# Maturing a Nanobody Against a Flavin Reductase Family Protein

A loop tyrosine stood out on the chosen face of this target, a flavin reductase family protein. The starting binder, a nanobody, set two small CDR2 and CDR1 side chains against it. Binding effects were judged in silico from a model's reading of each interface; the structures were computed too, and nothing was measured.

Target sequence: MKKKDEVSAFSYLDETIQRLSEPGLLLVSGNMKRANVMTIGWGLLGIFWSKPFFVVAVRPSRYTHKFIEKTRDFTVNVPGRGMEETVAYCGTVSGRDRDKFEERGLTMLPSRRVSSPIIEECIINYECRVAYKTIVNIEELSSSILSLCYPYGDYHTLYFGEILTVHADEKLK

Starting nanobody: QVQLVESGGGLVQAGGSLRLSCAASGSISDFETSGWYRQAPGKQRELVAAISKSGTIKYADSVKGRFTLSRDNAKNTVYLQMNSLKPEDTAVYYCNVASYRIYWGQGTQVTVSS

Predicted complex (target, then binder):
Amino acid sequence: MKKKDEVSAFSYLDETIQRLSEPGLLLVSGNMKRANVMTIGWGLLGIFWSKPFFVVAVRPSRYTHKFIEKTRDFTVNVPGRGMEETVAYCGTVSGRDRDKFEERGLTMLPSRRVSSPIIEECIINYECRVAYKTIVNIEELSSSILSLCYPYGDYHTLYFGEILTVHADEKLK
Amino acid sequence: QVQLVESGGGLVQAGGSLRLSCAASGSISDFETSGWYRQAPGKQRELVAAISKSGTIKYADSVKGRFTLSRDNAKNTVYLQMNSLKPEDTAVYYCNVASYRIYWGQGTQVTVSS
Repeated sequence: MKKKDEVSAFSYLDETIQRLSEPGLLLVSGNMKRANVMTIGWGLLGIFWSKPFFVVAVRPSRYTHKFIEKTRDFTVNVPGRGMEETVAYCGTVSGRDRDKFEERGLTMLPSRRVSSPIIEECIINYECRVAYKTIVNIEELSSSILSLCYPYGDYHTLYFGEILTVHADEKLK
Repeated sequence: QVQLVESGGGLVQAGGSLRLSCAASGSISDFETSGWYRQAPGKQRELVAAISKSGTIKYADSVKGRFTLSRDNAKNTVYLQMNSLKPEDTAVYYCNVASYRIYWGQGTQVTVSS
């Protein structure tokens, strides 16, 4: 079991944003008996309602959407080096008919503040509680984003997750 | 890492036909979207046609009825059949696939002469 230390919500903001861009981050929702994982490439971190937030985007067609709708919490797990193939797999394969944790050797651990598990192999774990959600409003999108990202609908639900705790691998220095 | 290779572009007279192909290095059935965009000189890149993972197809109004998008999962290839071509269809055509990230091909030129 890798040792992680609790850190401030934005101690590793730069690392988190860089890895969100490449290779992507691992979003988990559920509980220790049943959870699902998917890769995200979009997200925002910042201050909303005077609290630290992680905003994630999930299409209704993704299996994980059902989990977040039930739990109203999630974790965001930042992959370490060498996890690029696992991240690609979790972003293209549905967990509806398979256990991606078992198939890719991902170890679920109990979270400290939420029902959704964290992933041990990841170097940073964000535990988030959904404070607000909204569906991307087609009427407010620029035409280029609409045509690029939503040519057939399936508009993302944006989940505003209040960051309750963050743990990071002590080897991050 | 996904690589996309477009082919089938070229010069054609108005009223003619062309078939574009886009071969992907990965399994195209795993992407949430795949399709074609185009960009004419001095204009923004615009959607031409896209197909979802489940097979739902969307066309731009300007090409509806003239262009047909299809997908061959066994060959990891997306096709754009372009019929009744007009000079206004002249553009660089880009193949696109997307999941949690968006990938583009290098583009293939289509020129429709009057």

Residues are numbered sequentially along each chain, not by an antibody scheme.

The tyrosine is target Y152, touched at the start by binder T33 and S52. Nearby, binder E32 sat close to target D154, a like charge. In CDR3, binder Y100 packed on target T39, I40, A88 and G91, while R101 formed a salt bridge with target E22. Framework residues Y37 and W104 rested on target L148.

Each candidate below altered the best design so far, called the incumbent.

## 1. Three changes in CDR1, one in CDR2

Scored the D30L, F31Y, E32D, S52N variant; predicted effect on binding: inconsequential. The incumbent stayed. Binder E32 had faced target D154; the shorter D32 only grazed target T92. L30 and Y31 found no steady partner, and N52 kept the contact with target Y152 that S52 had made. Binder K53 lost its hydrogen bond to the backbone of T92, with no visible cost in the prediction.

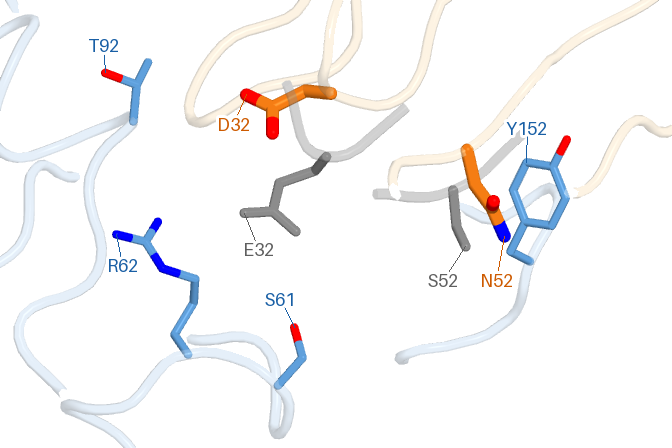
Close-up of E32D and S52N near target S61, R62, T92 and Y152, with the old side chains gray, the new ones orange and the target blue. Dashes in these pictures mark polar contacts in a single prediction; the discussion ignores those that don't recur across predictions.

## 2. One change in CDR2, one in CDR3

Flagging A50F and A98M — probably tighter than the incumbent, which this candidate replaced. Neither alanine had touched the target steadily. F50 packed on target P151 and Y152, and M98 packed on C149. The likely reason is added nonpolar surface, though the two changes were not separated.

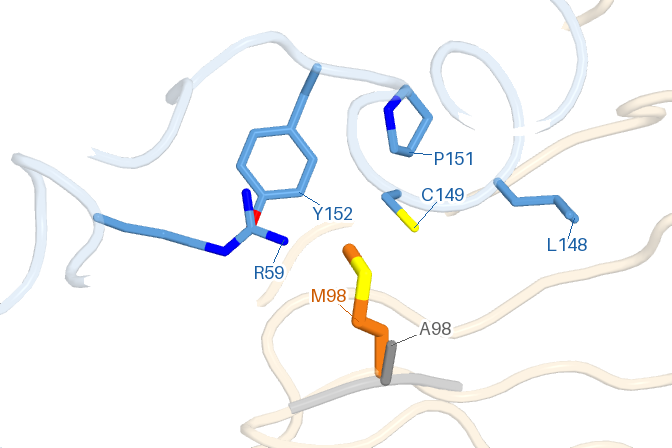
Close-up of A98M beside target R59, L148, C149, P151 and Y152.

## 3. One change in CDR1, one in CDR3

Computed for D30S and Y100S: far weaker binding to the target. The incumbent stayed. Y100 had packed on target T39, I40, A88 and G91 and hydrogen-bonded to the backbone of P23. S100 kept only T39 as a packing partner, despite new hydrogen bonds, including one to R62. S30 also loosened its hold on T92. Losing the aromatic ring probably mattered, but D30S clouds the comparison.

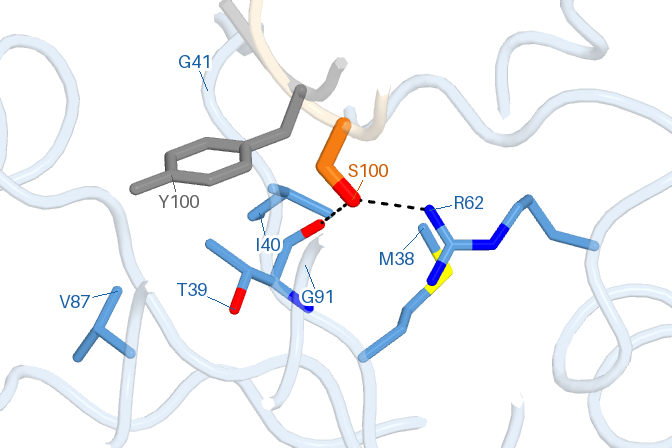
Close-up of Y100S among target M38, T39, I40, G41, R62, V87 and G91.

## 4. Changes in all three CDRs

The F31Y, T56V, Y100F mutant should bind the target just as the incumbent does, so the incumbent was kept. F100 lost the hydrogen bond to the backbone of target P23 and the packing on A88, yet still packed on T39, I40 and G91. Y31 now packed on T92; V56, like T56, had no steady contact. The ring at position 100 may therefore matter more than its hydroxyl.

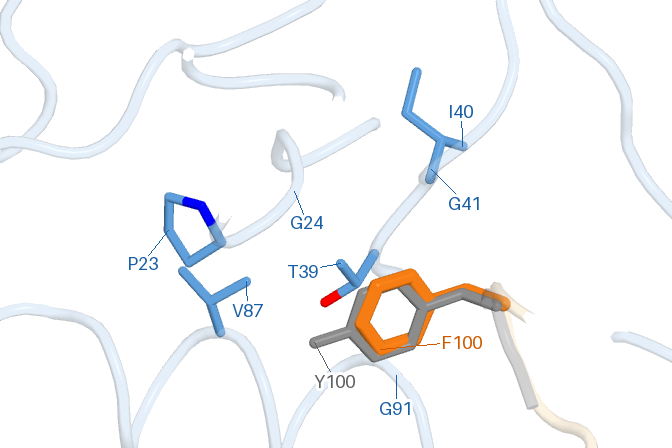
Close-up of Y100F with target P23, G24, T39, I40, G41, V87 and G91.

## 5. Two changes in CDR3, one each in CDR1 and CDR2

Scored the D30S, F50I, Y100N, I102N variant; predicted effect on binding: strongly detrimental. The incumbent stayed. The altered residues included D30, which had packed on target T92; F50, on P151 and Y152; Y100, on the T39 and I40 strand; and I102, which had lightly touched W42, L148 and C149. The model could not place the variant reliably, so its new contacts are unknown. Swapping an aromatic and an aliphatic side chain for polar asparagines is a plausible cause.

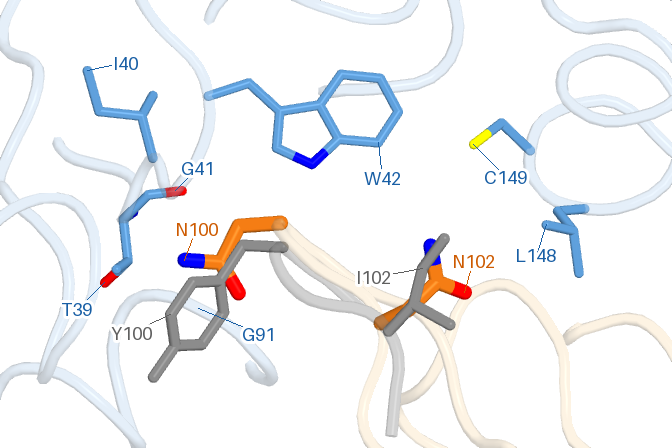
Close-up of Y100N and I102N with target T39, I40, G41, W42, G91, L148 and C149.

## 6. Two changes in CDR1, one in CDR3

Flagging F31Y, E32D and S99A — probably tighter than the incumbent, and carried forward as the new one. Y31 packed on target T92, where F31 had made no steady contact. E32 had only brushed R62 and Y152, whereas D32 formed a salt bridge with R62. A99 stayed a marginal neighbor of R62 and T92. The new pairing of opposite charges may have helped, but the changes came as a set.

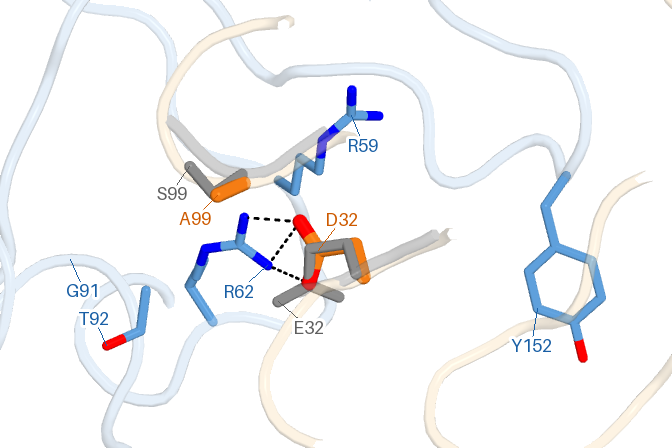
Close-up of E32D and S99A around target R59, R62, G91, T92 and Y152.

## 7. One change in CDR1, one in CDR2

Computed for T33V and S52N: unaltered binding to the target. The incumbent stayed. V33 packed on target Y152, which T33 had only grazed, while N52 gave up the contact S52 had made there. Binder T56 also lost its packing on Y152. The gain and the losses may have offset one another.

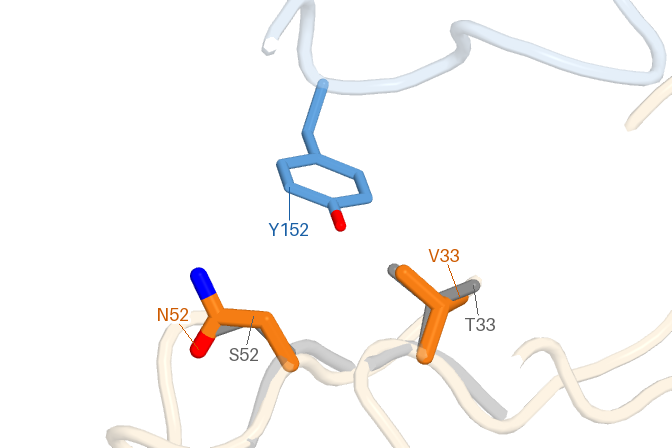
Close-up of T33V and S52N at target Y152.

## 8. One change in CDR2, two in CDR3

The F50A, Y100F, R101S mutant should bind the target less avidly than the incumbent, which was retained. A50 lost the packing of F50 on target P151 and Y152, but its backbone hydrogen-bonded to Y152. F100 still packed on T39, I40 and G91. R101 had paired with E22 and hydrogen-bonded to the backbone of S21; S101 merely brushed W42. The lost charge pair is a reasonable suspect, though not an isolated one.

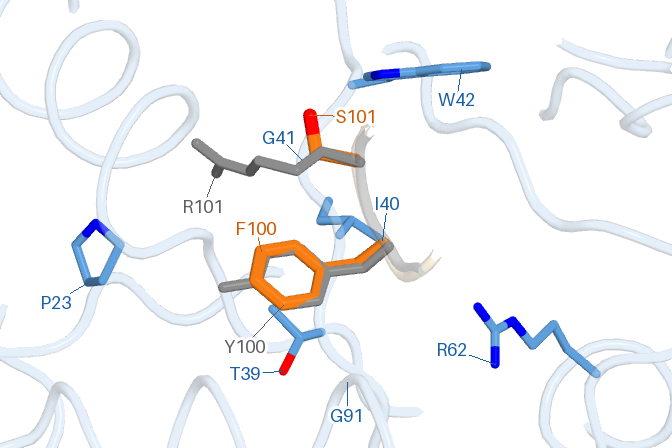
Close-up of Y100F and R101S near target P23, T39, I40, G41, W42, R62 and G91.

## 9. Four changes in CDR2

Scored the F50A, S52N, T56V, I57L variant; predicted effect on binding: beneficial. It became the incumbent. F50 had packed on target P151 and Y152. In its place, A50 packed on Y152, as did N52 and V56, and all three formed backbone hydrogen bonds to that tyrosine. L57 touched it lightly. Smaller A50 may have let the CDR2 backbone come closer, but the four changes cannot be ranked.

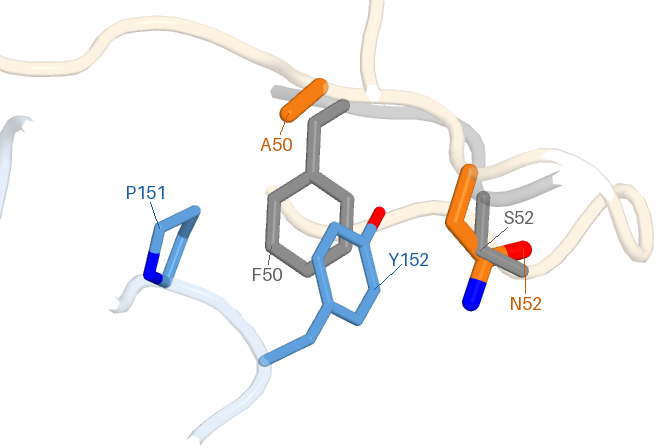
Close-up of F50A and S52N against target P151 and Y152.

## 10. One change in CDR1, one in CDR3

Flagging S34L and A99S — probably indistinguishable from the incumbent, which stayed. Neither S34 nor L34 had a steady target contact. S99, like A99, made only marginal contact with target R62, G91 and T92. Binder Y31 lost its packing on T92, while Y100 regained a hydrogen bond to the backbone of P23. Position 99 seemed to tolerate either small side chain.

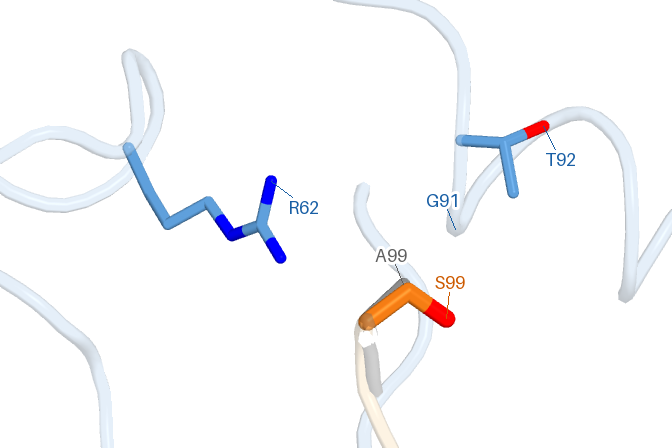
Close-up of A99S beside target R62, G91 and T92.

## 11. Two changes in CDR2

Computed for I51L and L57F: unaltered binding to the target. The incumbent stayed. L51 kept the backbone hydrogen bond to target Y152 that I51 had made, and F57 touched the same tyrosine as lightly as L57 had. With the main contacts preserved, an even result is unsurprising.

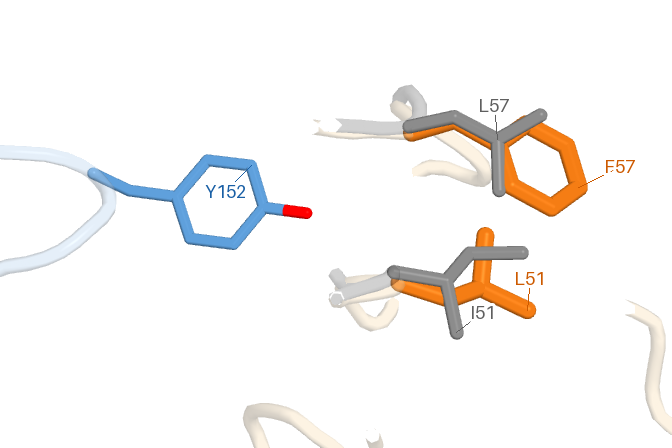
Close-up of I51L and L57F near target Y152.

## 12. Two changes in CDR2, two in CDR3

The N52I, K53H, Y100K, I102K mutant should bind the target far less avidly than the incumbent, which was kept. N52 had held Y152, K53 had hydrogen-bonded to the backbone of T92, Y100 had packed on T39, I40, A88 and G91, and I102 had lightly touched L148 and C149. No reliable placement emerged for the variant. Putting charged lysine where an aromatic ring had packed probably hurt, but four changes were involved.

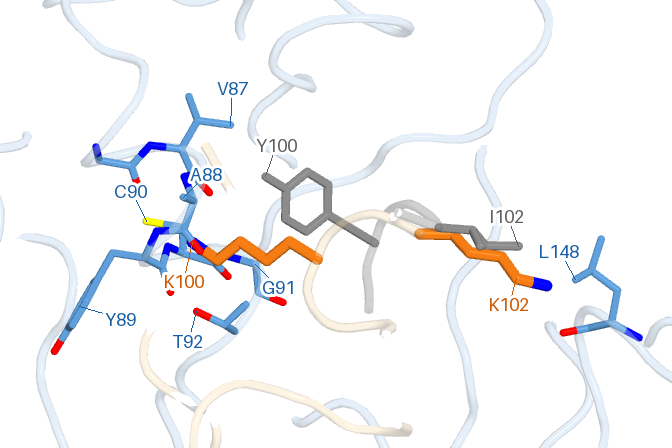
Close-up of Y100K and I102K, laid onto the earlier design's pose, with target T86, V87, A88, Y89, C90, G91, T92 and L148.

## 13. One change in CDR1, two in CDR2

Scored the T33R, I51F, K58R variant; predicted effect on binding: strongly detrimental. The incumbent stayed. R33 actually gained contacts, packing on target P151 and Y152 and hydrogen-bonding to the backbone of L148. F51 lost the backbone hydrogen bond I51 had made to Y152, and R58 kept its bond to the backbone of P151 but not its packing on Y152. N52 and V56 also lost contacts with that tyrosine. Added bulk may have disturbed CDR2, but the contacts do not fully explain so large a drop.

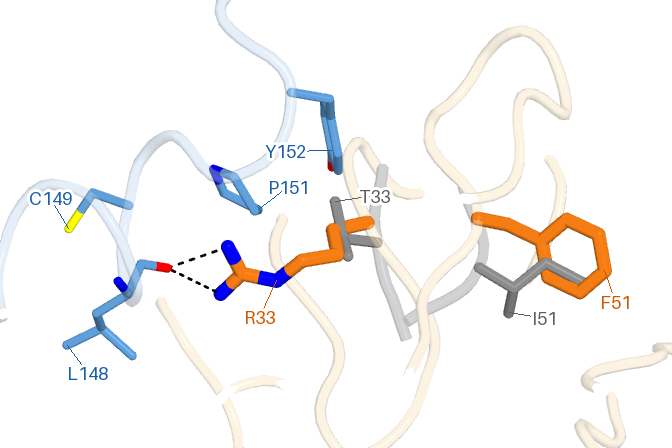
Close-up of T33R and I51F around target L148, C149, P151 and Y152.

## 14. One change in CDR1, two in CDR2, one in CDR3

Flagging D30L, N52D, L57E and Y100K — probably far looser than the incumbent, which stayed. D30 had packed on target T92, N52 on Y152, and Y100 on T39, I40, A88 and G91; L57 had only grazed Y152. The variant's pose was again too uncertain to read. Lysine replaced the ring at position 100 here too, a likely contributor among several.

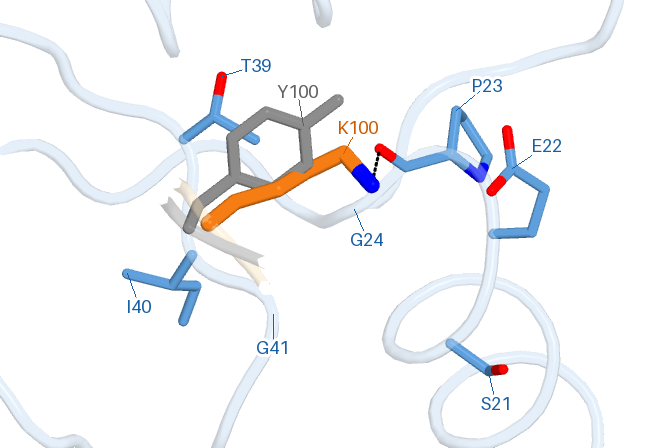
Close-up of Y100K with target S21, E22, P23, G24, T39, I40 and G41.

## 15. Two changes in CDR1, one each in CDR2 and CDR3

Computed for D32T, T33V, L57V and R101K: weaker binding to the target. The incumbent stayed. T32 lost the salt bridge D32 had formed with target R62. V33 still packed on Y152, and V57 still grazed it. K101 preserved the salt bridge with E22 and the hydrogen bond to the backbone of S21, but not the packing on E22. The missing negative charge at position 32 may explain part of the loss.

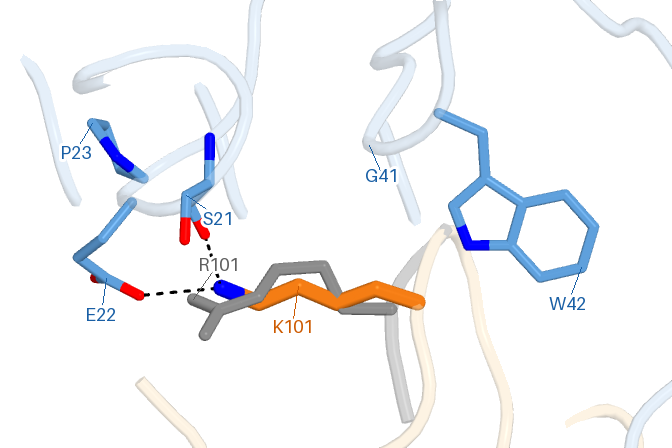
Close-up of R101K with target S21, E22, P23, G41 and W42.

## 16. One change in CDR2, two in CDR3

The L57I, A99W, I102L mutant should bind the target far less avidly than the incumbent, which remained in place. W99 packed on target A88 and T92 and hydrogen-bonded to T92, where A99 had made only marginal contact. Meanwhile Y31 lost T92 and Y100 lost A88. I57 and L102 kept light contacts like their predecessors'. Bulky tryptophan may have displaced its neighbors, though that remains a guess.

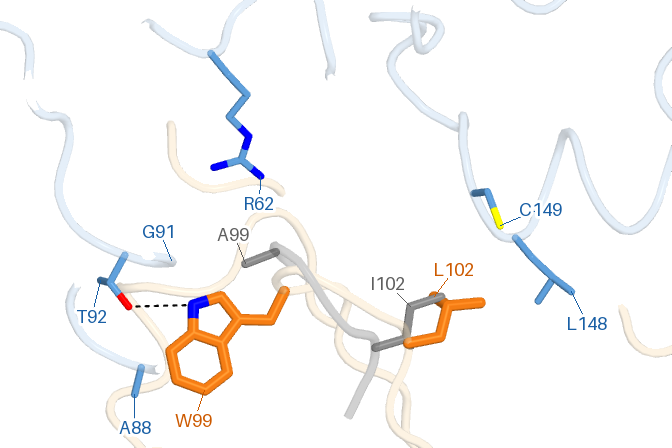
Close-up of A99W and I102L near target R62, A88, G91, T92, L148 and C149.

## 17. One change in CDR1, three in CDR3

Scored the D32G, A99S, R101N, I102P variant; predicted effect on binding: strongly detrimental. The incumbent stayed. G32 lost the salt bridge with target R62. N101 lost the one with E22, along with the hydrogen bond to the backbone of S21, and bonded to W42 instead. S99 and P102 made only slight contacts, and Y100 no longer packed on I40 or A88. Losing two charge pairs at once is a likely factor, with the proline's share unknown.

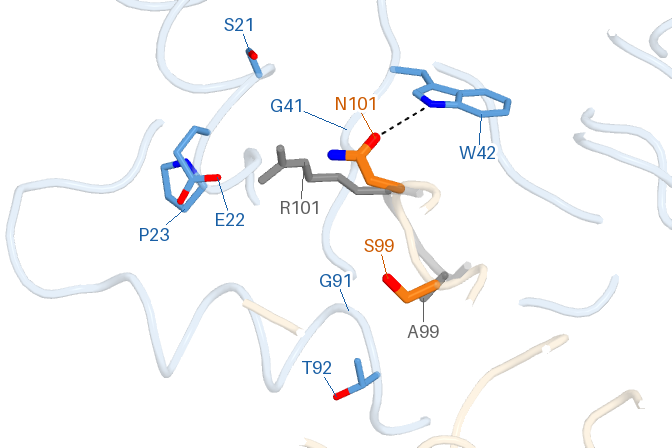
Close-up of R101N and A99S with target S21, E22, P23, G41, W42, G91 and T92.

## The final design

The ninth candidate was the overall best, with predicted binding far better than the start's. It carried F31Y, E32D, S52N, T56V, I57L, A98M and S99A, with position 50 back to its original alanine.

Final nanobody: QVQLVESGGGLVQAGGSLRLSCAASGSISDYDTSGWYRQAPGKQRELVAAINKSGVLKYADSVKGRFTLSRDNAKNTVYLQMNSLKPEDTAVYYCNVMAYRIYWGQGTQVTVSS

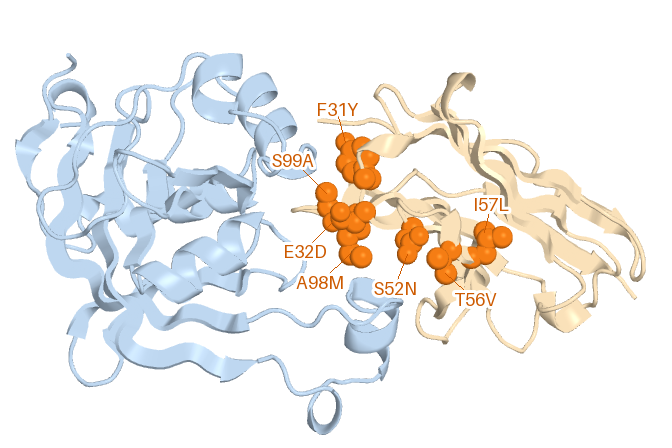
The whole final complex, with the target pale blue, the binder pale orange and the side chains that differ from the start shown as orange spheres.

## What this target wants from a binder

The predictions favored an aromatic side chain at binder position 100, against target T39, I40, A88 and G91. Phenylalanine held level in one candidate; serine, asparagine and lysine appeared only in much weaker ones, always with other changes.

They also favored charge complementarity: a positive residue at 101 facing target E22, preferably arginine, and aspartate at 32 facing R62. Candidates that lost either charge fared worse, though never through that change alone.

Around target Y152, the best design used A50, N52 and V56, with T33 alongside. Phenylalanine at 50 also belonged to an improved candidate, so the best choice there seems to depend on its neighbors. M98 added nonpolar contact with C149 and P151, and Y31 packed on T92.

Things to avoid, more tentatively, are arginine at 33, tryptophan at 99, and polar, charged or proline replacements at 102. Each appeared only in much weaker candidates, but always in company. Small residues at 99 look safe: alanine and serine were predicted to perform alike.